# Reading the interface between an antibody Fv and metallothionein

The starting design is an antibody Fv that lies across two stretches of its target, a metallothionein. Every structure and every binding outcome here is computed, not measured.

Target sequence: MAATIQLNSVITCPNCGFQKEEEMPTNACQYFYECEACKTTLKPLAGDCCVFCSYGTVKCPPIQQGSSCCG

Starting design: VH: QVQLQQSGAEVKKPGESLKISCKGSGYDFTKSNIGWVRQMPGKGLEWMGIIILKVDLTRYSPSFQGQVTISADKSISTAYMQWSSLKASDTAMYYCARQTYYIDIDDDDDDEEDIFIWGQGTMVTVSS VL: DIQMTQSPSTLSASVGDRVTITCRASQSVNRFLAWYQQKPGKAPKLLIYQASSLASGVPSRFSGSESGTEFTLTISSLQPDDFATYYCQQYILYPYTFGQGTKLEIK

Here is the predicted structure of the unmutated complex.
Amino acid sequence: MAATIQLNSVITCPNCGFQKEEEMPTNACQYFYECEACKTTLKPLAGDCCVFCSYGTVKCPPIQQGSSCCG
Amino acid sequence: QVQLQQSGAEVKKPGESLKISCKGSGYDFTKSNIGWVRQMPGKGLEWMGIIILKVDLTRYSPSFQGQVTISADKSISTAYMQWSSLKASDTAMYYCARQTYYIDIDDDDDDEEDIFIWGQGTMVTVSS
Amino acid sequence: DIQMTQSPSTLSASVGDRVTITCRASQSVNRFLAWYQQKPGKAPKLLIYQASSLASGVPSRFSGSESGTEFTLTISSLQPDDFATYYCQQYILYPYTFGQGTKLEIK
């Protein structure tokens, strides 16, 4: 069975460690994300263009499809 | 120098309470979280839970939820694990460890080996 | 929960051998995989973090690699100090989980 694009990712806040499952945008790389526990605004690590690629269990949908980030 | 110093070995009887400690030094105690790991005699490592120090939240492995209490006193840089009523099956080595979900290789404050520093362990023996 | 399946459980080898130890994750761990060495009576020691990054002070004969959900620890030329038990651990999703361990014994 061929895998479809995964829309759900569990993101871990690098500032505090709180985890939350999120439904990711299908057609965009999400750059900013606010941790609901510590209220820190997250940005991707250098070389990544979305928070889910940096801190999530699943890469963002554009990257899963072979597209460039931030495009 | 980053260190985690654990309290000494314990010999207890079933039904007794126990609180063991893990004191961090050489770093900002709330910068990293403290996880706890059990190792039963001759067995592998089992992750028990973590305290998320910046927001005072705990997360437990399902196998340990309701069995132990993880807590901390940030004013003295110390994390705790506590049993209200020990069982013989609680006999094990208990480790605390700094646990981070993320390592930034460009972070000037951290040595990479310091990210997963372990305490020396506390042996708990519960026997009738 | 993410299961980590480690193999082999026991490995016999001689000084100078190249050895490999494998962990398979039940789902993606996005490189958040660590390898530890543990000697009897001692706390585990970090060898590898982020699947392939060598921890400070760890000899370069140790290396880690990732292919999908499969991770390997390799010791390129086994030394006497390397006889120990090795564990993988995923640290992406609570509860963090360990492989069951691989005891590396002298042949």
């Amino acid at each position: 069975m061929a895998a479809t694009i995964q829309l759900n990712s569990v993101i871990t806040c690098p500032n505090c460690g709180f985890q939350k499952e999120e439904e990711m945008p299908t057609n965009a790389c999400q750059y900013f994300y606010e941790c609901e526990a510590c209220k820190t605004t997250l940005k991707p690590l250098a070389g990544d263009c979305c928070v889910f690629c940096s801190y999530g269990t699943v890469k963002c949908p554009p990257i899963q499809q072979g597209s460039s980030c931030c495009g | 120098q980053v260190q985690l110093q654990q309290s000494g070995a314990e010999v207890k009887k079933p039904g007794e309470s126990l609180k063991i400690s893990c004191k961090g030094s050489g770093y900002d105690f709330t910068k990293s979280n403290i996880g706890w790991v059990r190792q039963m005699p001759g067995k592998g490592l089992e992750w028990m839970g973590i305290i998320i120090l910046k927001v005072d939240l705990t997360r437990y492995s399902p196998s340990f939820q309701g069995q132990v209490t993880i807590s901390a006193d940030k004013s003295i840089s110390t994390a705790y694990m506590q049993w209200s009523s020990l069982k013989a099956s609680d006999t094990a080595m208990y480790y605390c460890a700094r646990q981070t979900y993320y390592i930034d290789i460009d972070d000037d404050d951290d040595d990479e080996e310091d990210i997963f520093i372990w305490g020396q362990g506390t042996m708990v023996t519960v026997s009738s | 929960d993410i299961q980590m399946t480690q193999s082999p459980s026991t490995l016999s080898a001689s000084v100078g051998d190249r050895v490999t130890i494998t962990c398979r994750a039940s789902q993606s761990v996005n490189r958040f995989l660590a390898w530890y060495q543990q000697k009897p009576g001692k706390a585990p020691k970090l060898l590898i973090y982020q699947a392939s990054s060598l921890a400070s002070g760890v000899p370069s004969r140790f290396s880690g690699s990732e292919s999908g959900t499969e991770f390997t620890l390799t010791i390129s030329s086994l030394q006497p100090d390397d006889f120990a038990t090795y564990y993988c651990q995923q640290y992406i999703l609570y509860p963090y989980t360990f492989g069951q361990g691989t005891k590396l014994e002298i042949k």

Numbering runs sequentially along each chain, without an antibody scheme. The heavy chain gathers around the target's P14–C16 loop. Heavy-chain N33 hydrogen-bonds to the backbone of target C16, while heavy-chain I52 rests against that cysteine and K54 bonds to target N15. From CDR-H3, Y101 and Y102 cover nearby target residues, including T12, P14 and Y55.

Light-chain I92, L93 and Y94 lie along the strands flanking that loop. On the second stretch, light-chain N30 bonds to the backbone of target C53 and G56, and light-chain R31 forms a salt bridge with target D48. Each trial is compared with the reference, the best design so far.

## 1. Heavy-chain K54Q

Heavy-chain K54Q, in CDR-H2, leaves predicted binding about the same, so the reference stands. Glutamine keeps lysine's hydrogen bond and packing with target N15, adds a bond to its backbone and touches target C16. The positive charge seems dispensable, and the extra contacts bring no evident benefit.

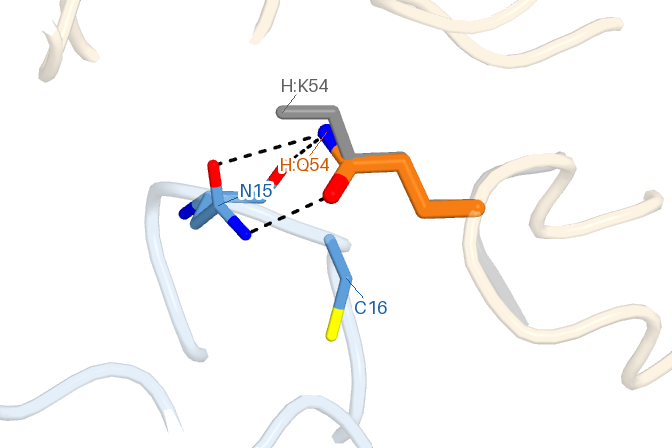
Heavy-chain K54Q, with the old side chain in gray, the new one in orange and target N15 and C16 in blue. In every panel, a dashed line is a polar contact in that particular model; the text follows the consensus of the predictions, so the two can differ.

## 2. Heavy-chain K54R

Heavy-chain K54R is predicted to impair binding, and lysine stays. Arginine makes the same contacts with target N15 and C16 as glutamine does, so the contacts do not explain the loss. Its bulkier charged tip may be harder to accommodate.

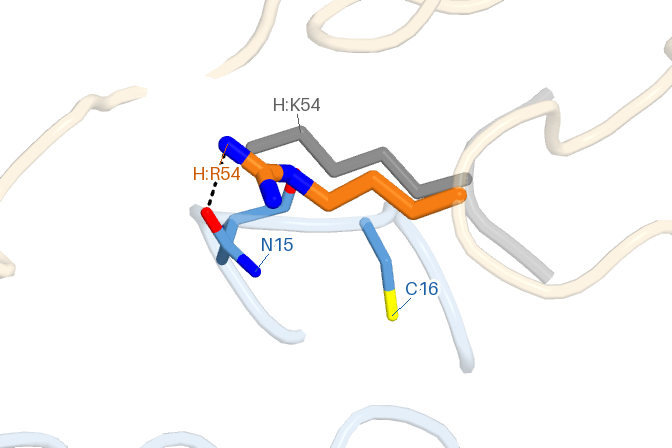
Heavy-chain K54R beside target N15 and C16.

## 3. Light-chain Y94M

In CDR-L3, light-chain Y94M is predicted to impair binding greatly and is dropped. Tyrosine bonds through its hydroxyl to the backbone of target G17, and holds target Q19 by packing and a main-chain hydrogen bond. Methionine has neither ring nor hydroxyl, and the variant cannot be placed reliably on the target.

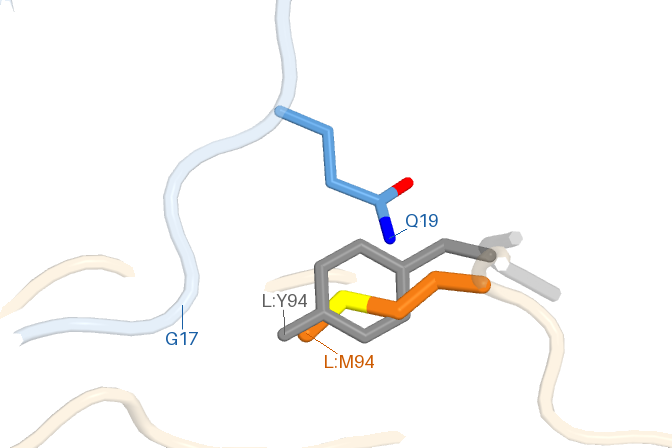
Light-chain Y94M with target G17 and Q19.

## 4. Heavy-chain D106R

Heavy-chain D106R is predicted to improve binding and becomes the reference. Neither residue touches the target consistently at this stage, so direct contacts offer no explanation. The position lies in a very acidic run of CDR-H3, where reversing a charge might ease repulsion within the loop or alter its shape.

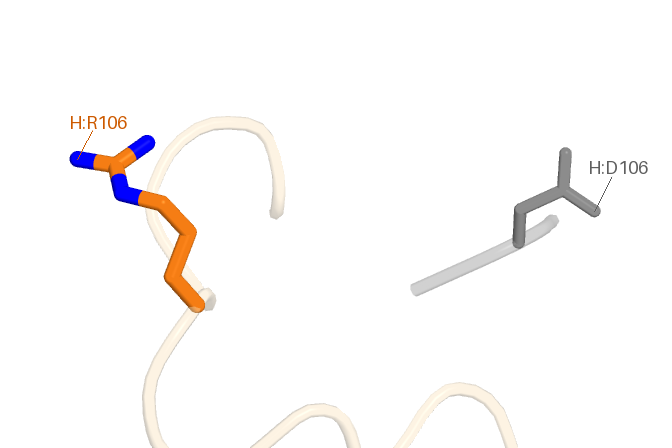
Heavy-chain D106R, with the old binder laid onto the new pose and no target residue near enough to draw.

## 5. Light-chain N30R/Y94G

Together, light-chain N30R/Y94G are predicted to impair binding severely, and neither is kept. In the reference, N30 bonds to the backbone of target G56 and Y94 holds target G17 and Q19. The variant yields no trustworthy arrangement. Losing the tyrosine could be enough, judging by trial 3, but the arginine's effect cannot be separated out.

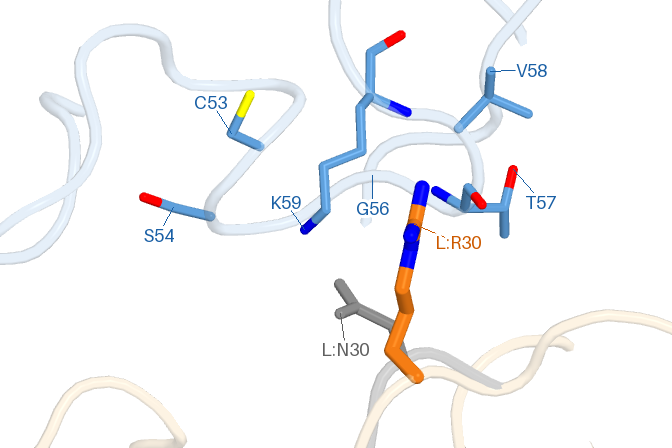
Light-chain N30R laid onto the earlier design's pose, near target C53, G56, T57 and K59.

## 6. Heavy-chain R59K and light-chain L93N

Combining heavy-chain R59K with light-chain L93N is predicted to impair binding greatly, so the reference stays. The Fv sits differently. Heavy-chain position 59 goes from grazing target F18 to bonding with N15, and light-chain position 93 leaves target V10 and T57 for F18. A polar asparagine may suit leucine's hydrophobic seat poorly, though either mutation could drive the rearrangement.

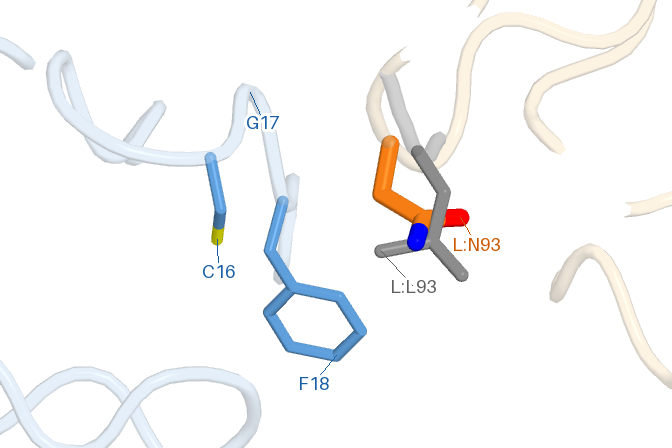
Light-chain L93N near target C16, G17 and F18, with the old binder laid onto the new pose.

## 7. Light-chain L93K

On its own, light-chain L93K is predicted to impair binding sharply and is discarded. Lysine still leans on target V10, but leucine's contact with target T57 goes and the Fv shifts. A compact nonpolar side chain probably fits between these methyl-bearing residues better than a flexible, charged one.

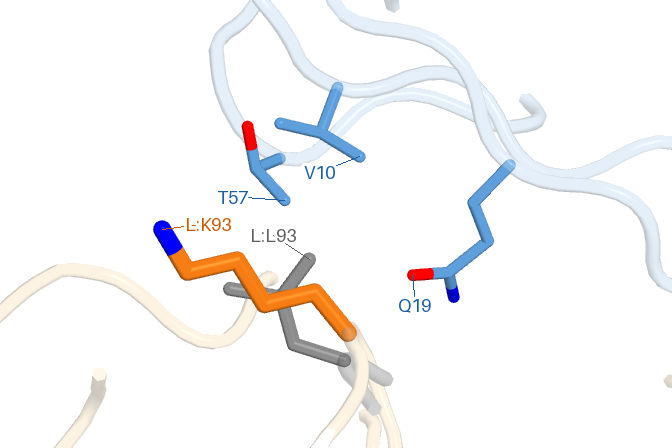
Light-chain L93K among target V10, Q19 and T57.

## 8. Light-chain Y94F

Light-chain Y94F is predicted to impair binding greatly, so tyrosine remains. Phenylalanine lacks only the hydroxyl, yet the complex no longer settles into a dependable pose. This points to the hydrogen bond with the backbone of target G17 as an anchor, one that methionine and glycine also cannot supply.

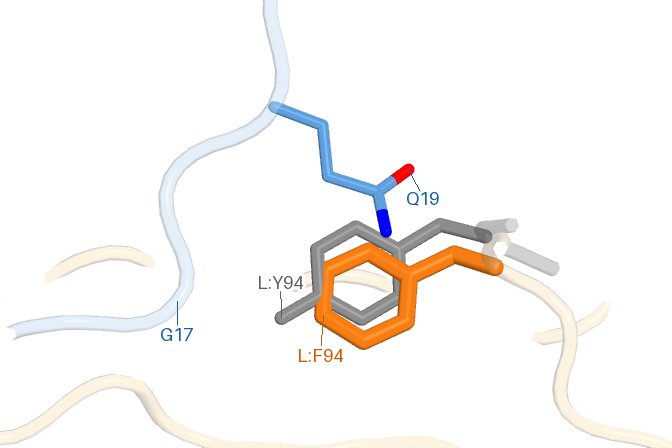
Light-chain Y94F beside target G17 and Q19.

## 9. Heavy-chain I52Y

Heavy-chain I52Y, in CDR-H2, is predicted to improve binding and joins D106R in the reference. Isoleucine touches only target C16, whereas tyrosine spreads across P14 through G17, its flat ring plausibly suiting this turn.

The Fv shifts too. Heavy-chain R59 takes over from N33 in bonding to the backbone of target C16, heavy-chain V55 trades target A37 for C16, and light-chain S28 gains a bond to the backbone of target T57. Some of the benefit may come from this reseating.

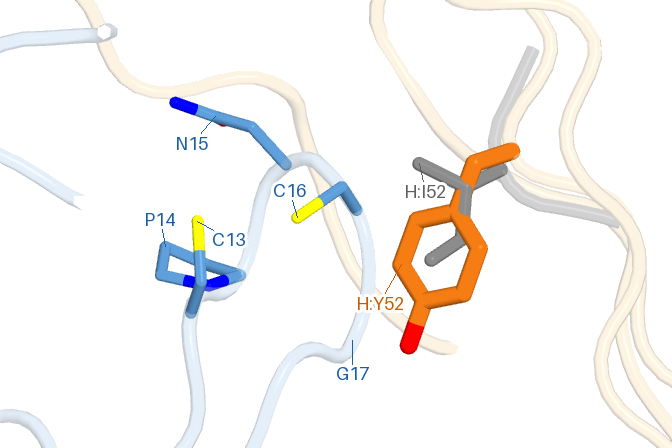
Heavy-chain I52Y against target C13 through G17, with the old binder laid onto the new pose.

## 10. Light-chain I92E

The CDR-L3 mutation light-chain I92E is predicted to impair binding severely and is not kept. Isoleucine nestles against target Y55, G56 and T57 while its main chain bonds to target T12. With glutamate, the placement of the Fv becomes uncertain. Burying a carboxylate at this packing site is a likely cost.

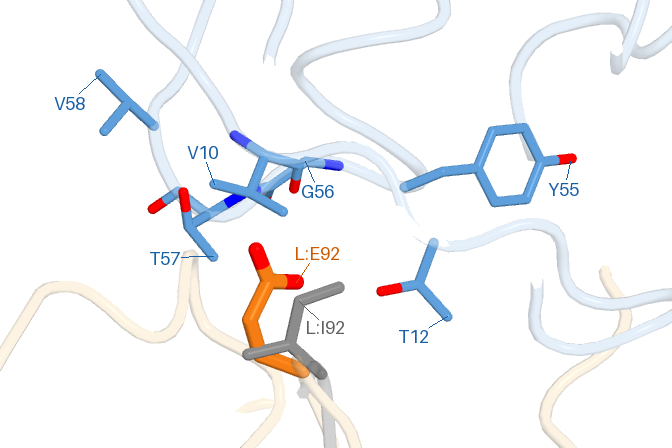
Light-chain I92E laid onto the earlier design's pose, near target T12, Y55, G56 and T57.

## 11. Light-chain N30L

Light-chain N30L, in CDR-L1, is predicted to impair binding greatly, and asparagine stays. In the reference, N30 hydrogen-bonds to the backbone of target C53 and G56, to target K59 and, main chain to main chain, to target T57. Leucine is similar in size but only rests against T57, V58 and K59. Light-chain S28 and I92 also lose their bonds to target T57 and T12, suggesting that the amide holds its neighbourhood in register.

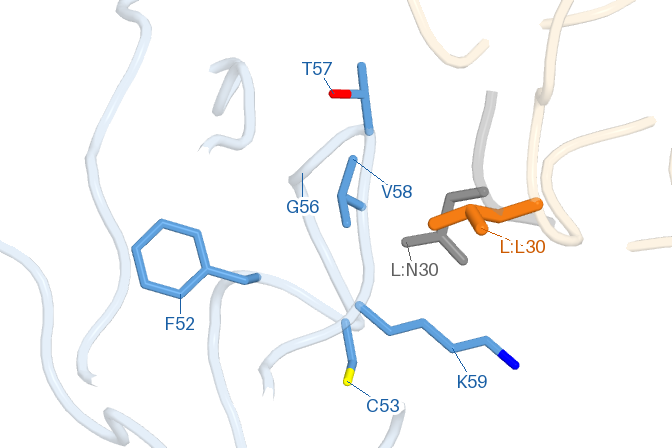
Light-chain N30L with target C53 and G56 through K59.

## 12. Heavy-chain Y52T/I103L

The pair heavy-chain Y52T/I103L is predicted to impair binding sharply and is set aside. Threonine touches target C16 and bonds to its backbone, but gives up the rest of tyrosine's footprint. In CDR-H3, I103 lies against target P14 and Y55 and bonds through its main chain to N15, whereas leucine makes no lasting contact. The pose shifts, and light-chain N30 loses part of its hold. Thinner coverage of the target loop is a plausible cause, but neither mutation is isolated.

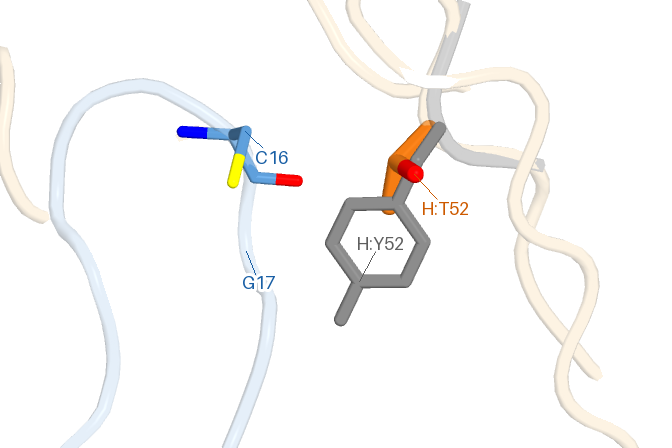
Heavy-chain Y52T beside target C16 and G17, with the old binder laid onto the new pose.

## 13. Heavy-chain Y52L

With heavy-chain Y52L, predicted binding is essentially unchanged, and the reference keeps tyrosine. Leucine settles on target G17 and F18 as the Fv shifts. Heavy-chain N33 replaces R59 at the backbone of target C16 and heavy-chain K54 bonds to target N15, while light-chain N30 loses its contacts with target T57. An aromatic ring is apparently optional, since leucine supports a comparable seating.

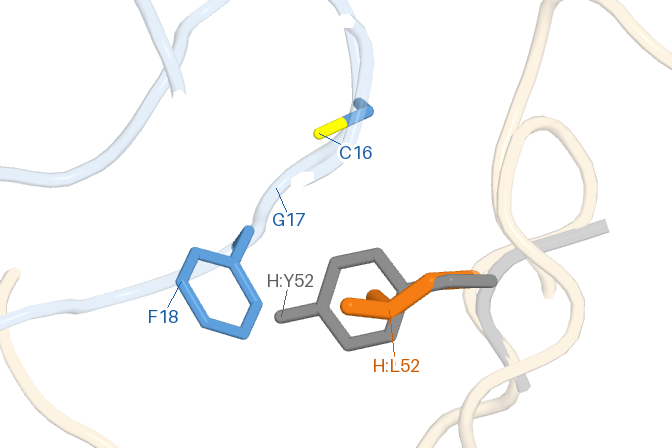
Heavy-chain Y52L near target C16, G17 and F18, with the old binder laid onto the new pose.

## 14. Light-chain I92L

Light-chain I92L is predicted to impair binding and is dropped. Leucine preserves the main-chain bond to target T12 and the packing against Y55 and T57, but no longer touches G56. As the side chains are isomers, shape seems to matter here as well as hydrophobicity.

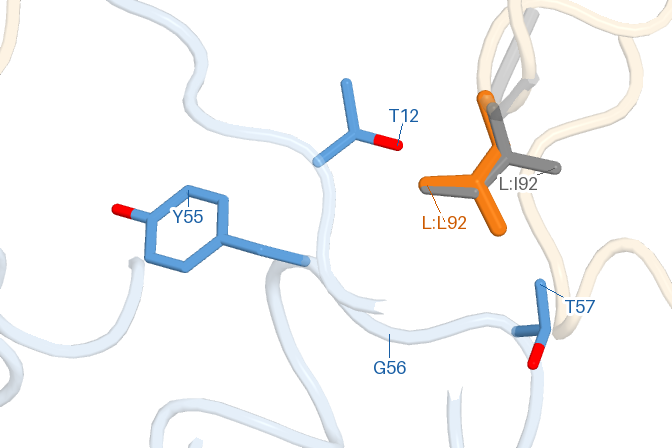
Light-chain I92L among target T12, Y55, G56 and T57.

## 15. Light-chain N30G

Light-chain N30G is predicted to impair binding greatly, leaving the reference as it is. Of asparagine's contacts, only the main-chain bond to target T57 survives, and light-chain R31 also loses its bond to the backbone of target C53. With leucine and glycine both faring badly, the missing amide is the simplest explanation.

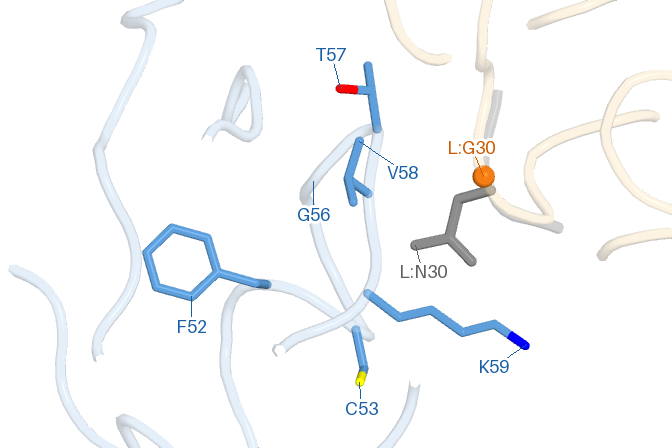
Light-chain N30G beside target C53, G56, T57 and K59.

## 16. Heavy-chain D56S/Y102F

Heavy-chain D56S/Y102F is predicted to improve binding, and both mutations enter the reference. Position 56, in CDR-H2, has no persistent target contact with either residue. At position 102, tyrosine touches target N15, while phenylalanine lies against T12, P14 and Y55, a patch that could favor a wholly nonpolar ring.

Further along CDR-H3, D104 and I105 now reach target L45 and A46, although R106 comes near the like charge of target K43. The new packing is an attractive explanation, but removing the charge at position 56 may also contribute.

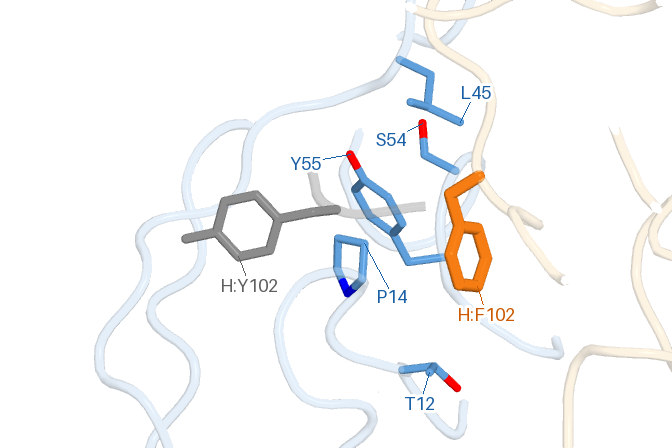
Heavy-chain Y102F near target T12, P14 and Y55, with the old binder laid onto the new pose.

## 17. Heavy-chain Y52R

Heavy-chain Y52R is predicted to impair binding severely, so tyrosine stays. Arginine keeps contact with target C16 and G17 and bonds to the C16 backbone, but lets go of N15. Heavy-chain R59 loses its hold on target C16 and G17, and heavy-chain I105 leaves target A46. The two arginines may repel each other or compete for the same backbone site.

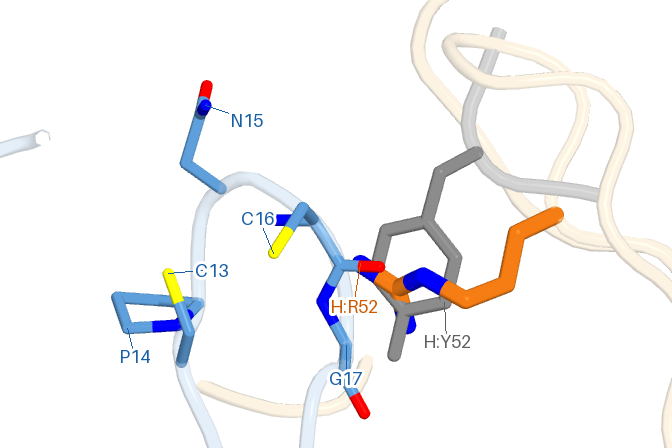
Heavy-chain Y52R against target C13 through G17.

## 18. Heavy-chain R59K

Taken alone, heavy-chain R59K is predicted to impair binding and is not adopted. Lysine retains the charge and the contact with target G17, but loses the hydrogen bond to the backbone of C16. Arginine's longer reach and planar guanidinium probably make that bond possible.

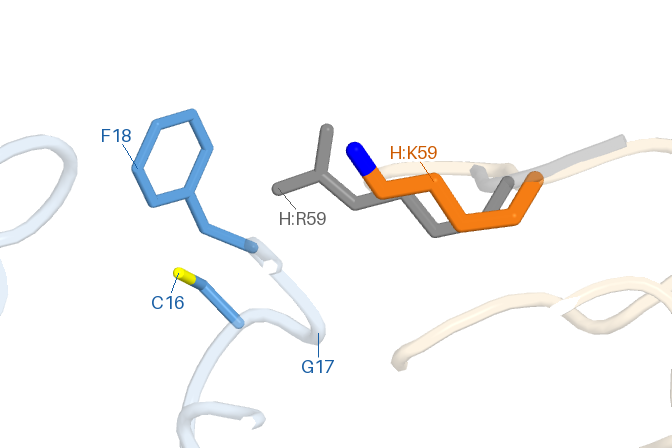
Heavy-chain R59K beside target C16, G17 and F18.

## The final design and what the target favors

The best design carries heavy-chain I52Y/D56S/Y102F/D106R with the original light chain, a combination predicted to improve binding greatly over the start.

Final design: VH: QVQLQQSGAEVKKPGESLKISCKGSGYDFTKSNIGWVRQMPGKGLEWMGIIYLKVSLTRYSPSFQGQVTISADKSISTAYMQWSSLKASDTAMYYCARQTYFIDIRDDDDDEEDIFIWGQGTMVTVSS VL: DIQMTQSPSTLSASVGDRVTITCRASQSVNRFLAWYQQKPGKAPKLLIYQASSLASGVPSRFSGSESGTEFTLTISSLQPDDFATYYCQQYILYPYTFGQGTKLEIK

Its interface is modelled with confidence. Heavy-chain R106, which has no stable contact when first introduced, here bonds to the backbone of target P44 and rests against A46.

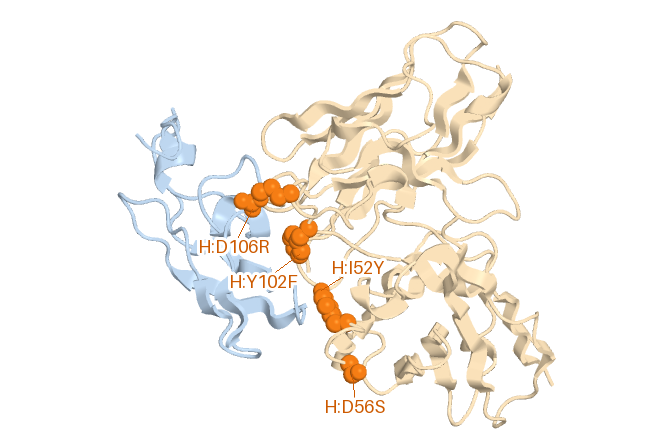
The whole final complex, with the target in pale blue, the binder in pale orange and the side chains that differ from the start as orange spheres.

The predictions favor a binder that hydrogen-bonds to this target's exposed backbone and packs closely around those bonds. On the light chain, that means tyrosine at 94 for target G17 and Q19, and asparagine at 30 for target C53 and G56. Between them, the preferred residues are isoleucine at light-chain 92, against target G56 and T57, and leucine at light-chain 93, against target V10.

On the heavy chain, they favor a sizeable uncharged side chain at 52, either tyrosine or leucine, and arginine at 59 to reach the backbone of target C16. Arginine is preferred to aspartate at heavy-chain 106, while heavy-chain F102 and S56 are supported only as a pair.

They argue against stripping the hydroxyl from light-chain Y94 or the amide from light-chain N30, and against the charged residues tried at light-chain 92 and 93 and heavy-chain 52. Even conservative swaps deserve caution, since a small change in reach or branching can cost predicted binding.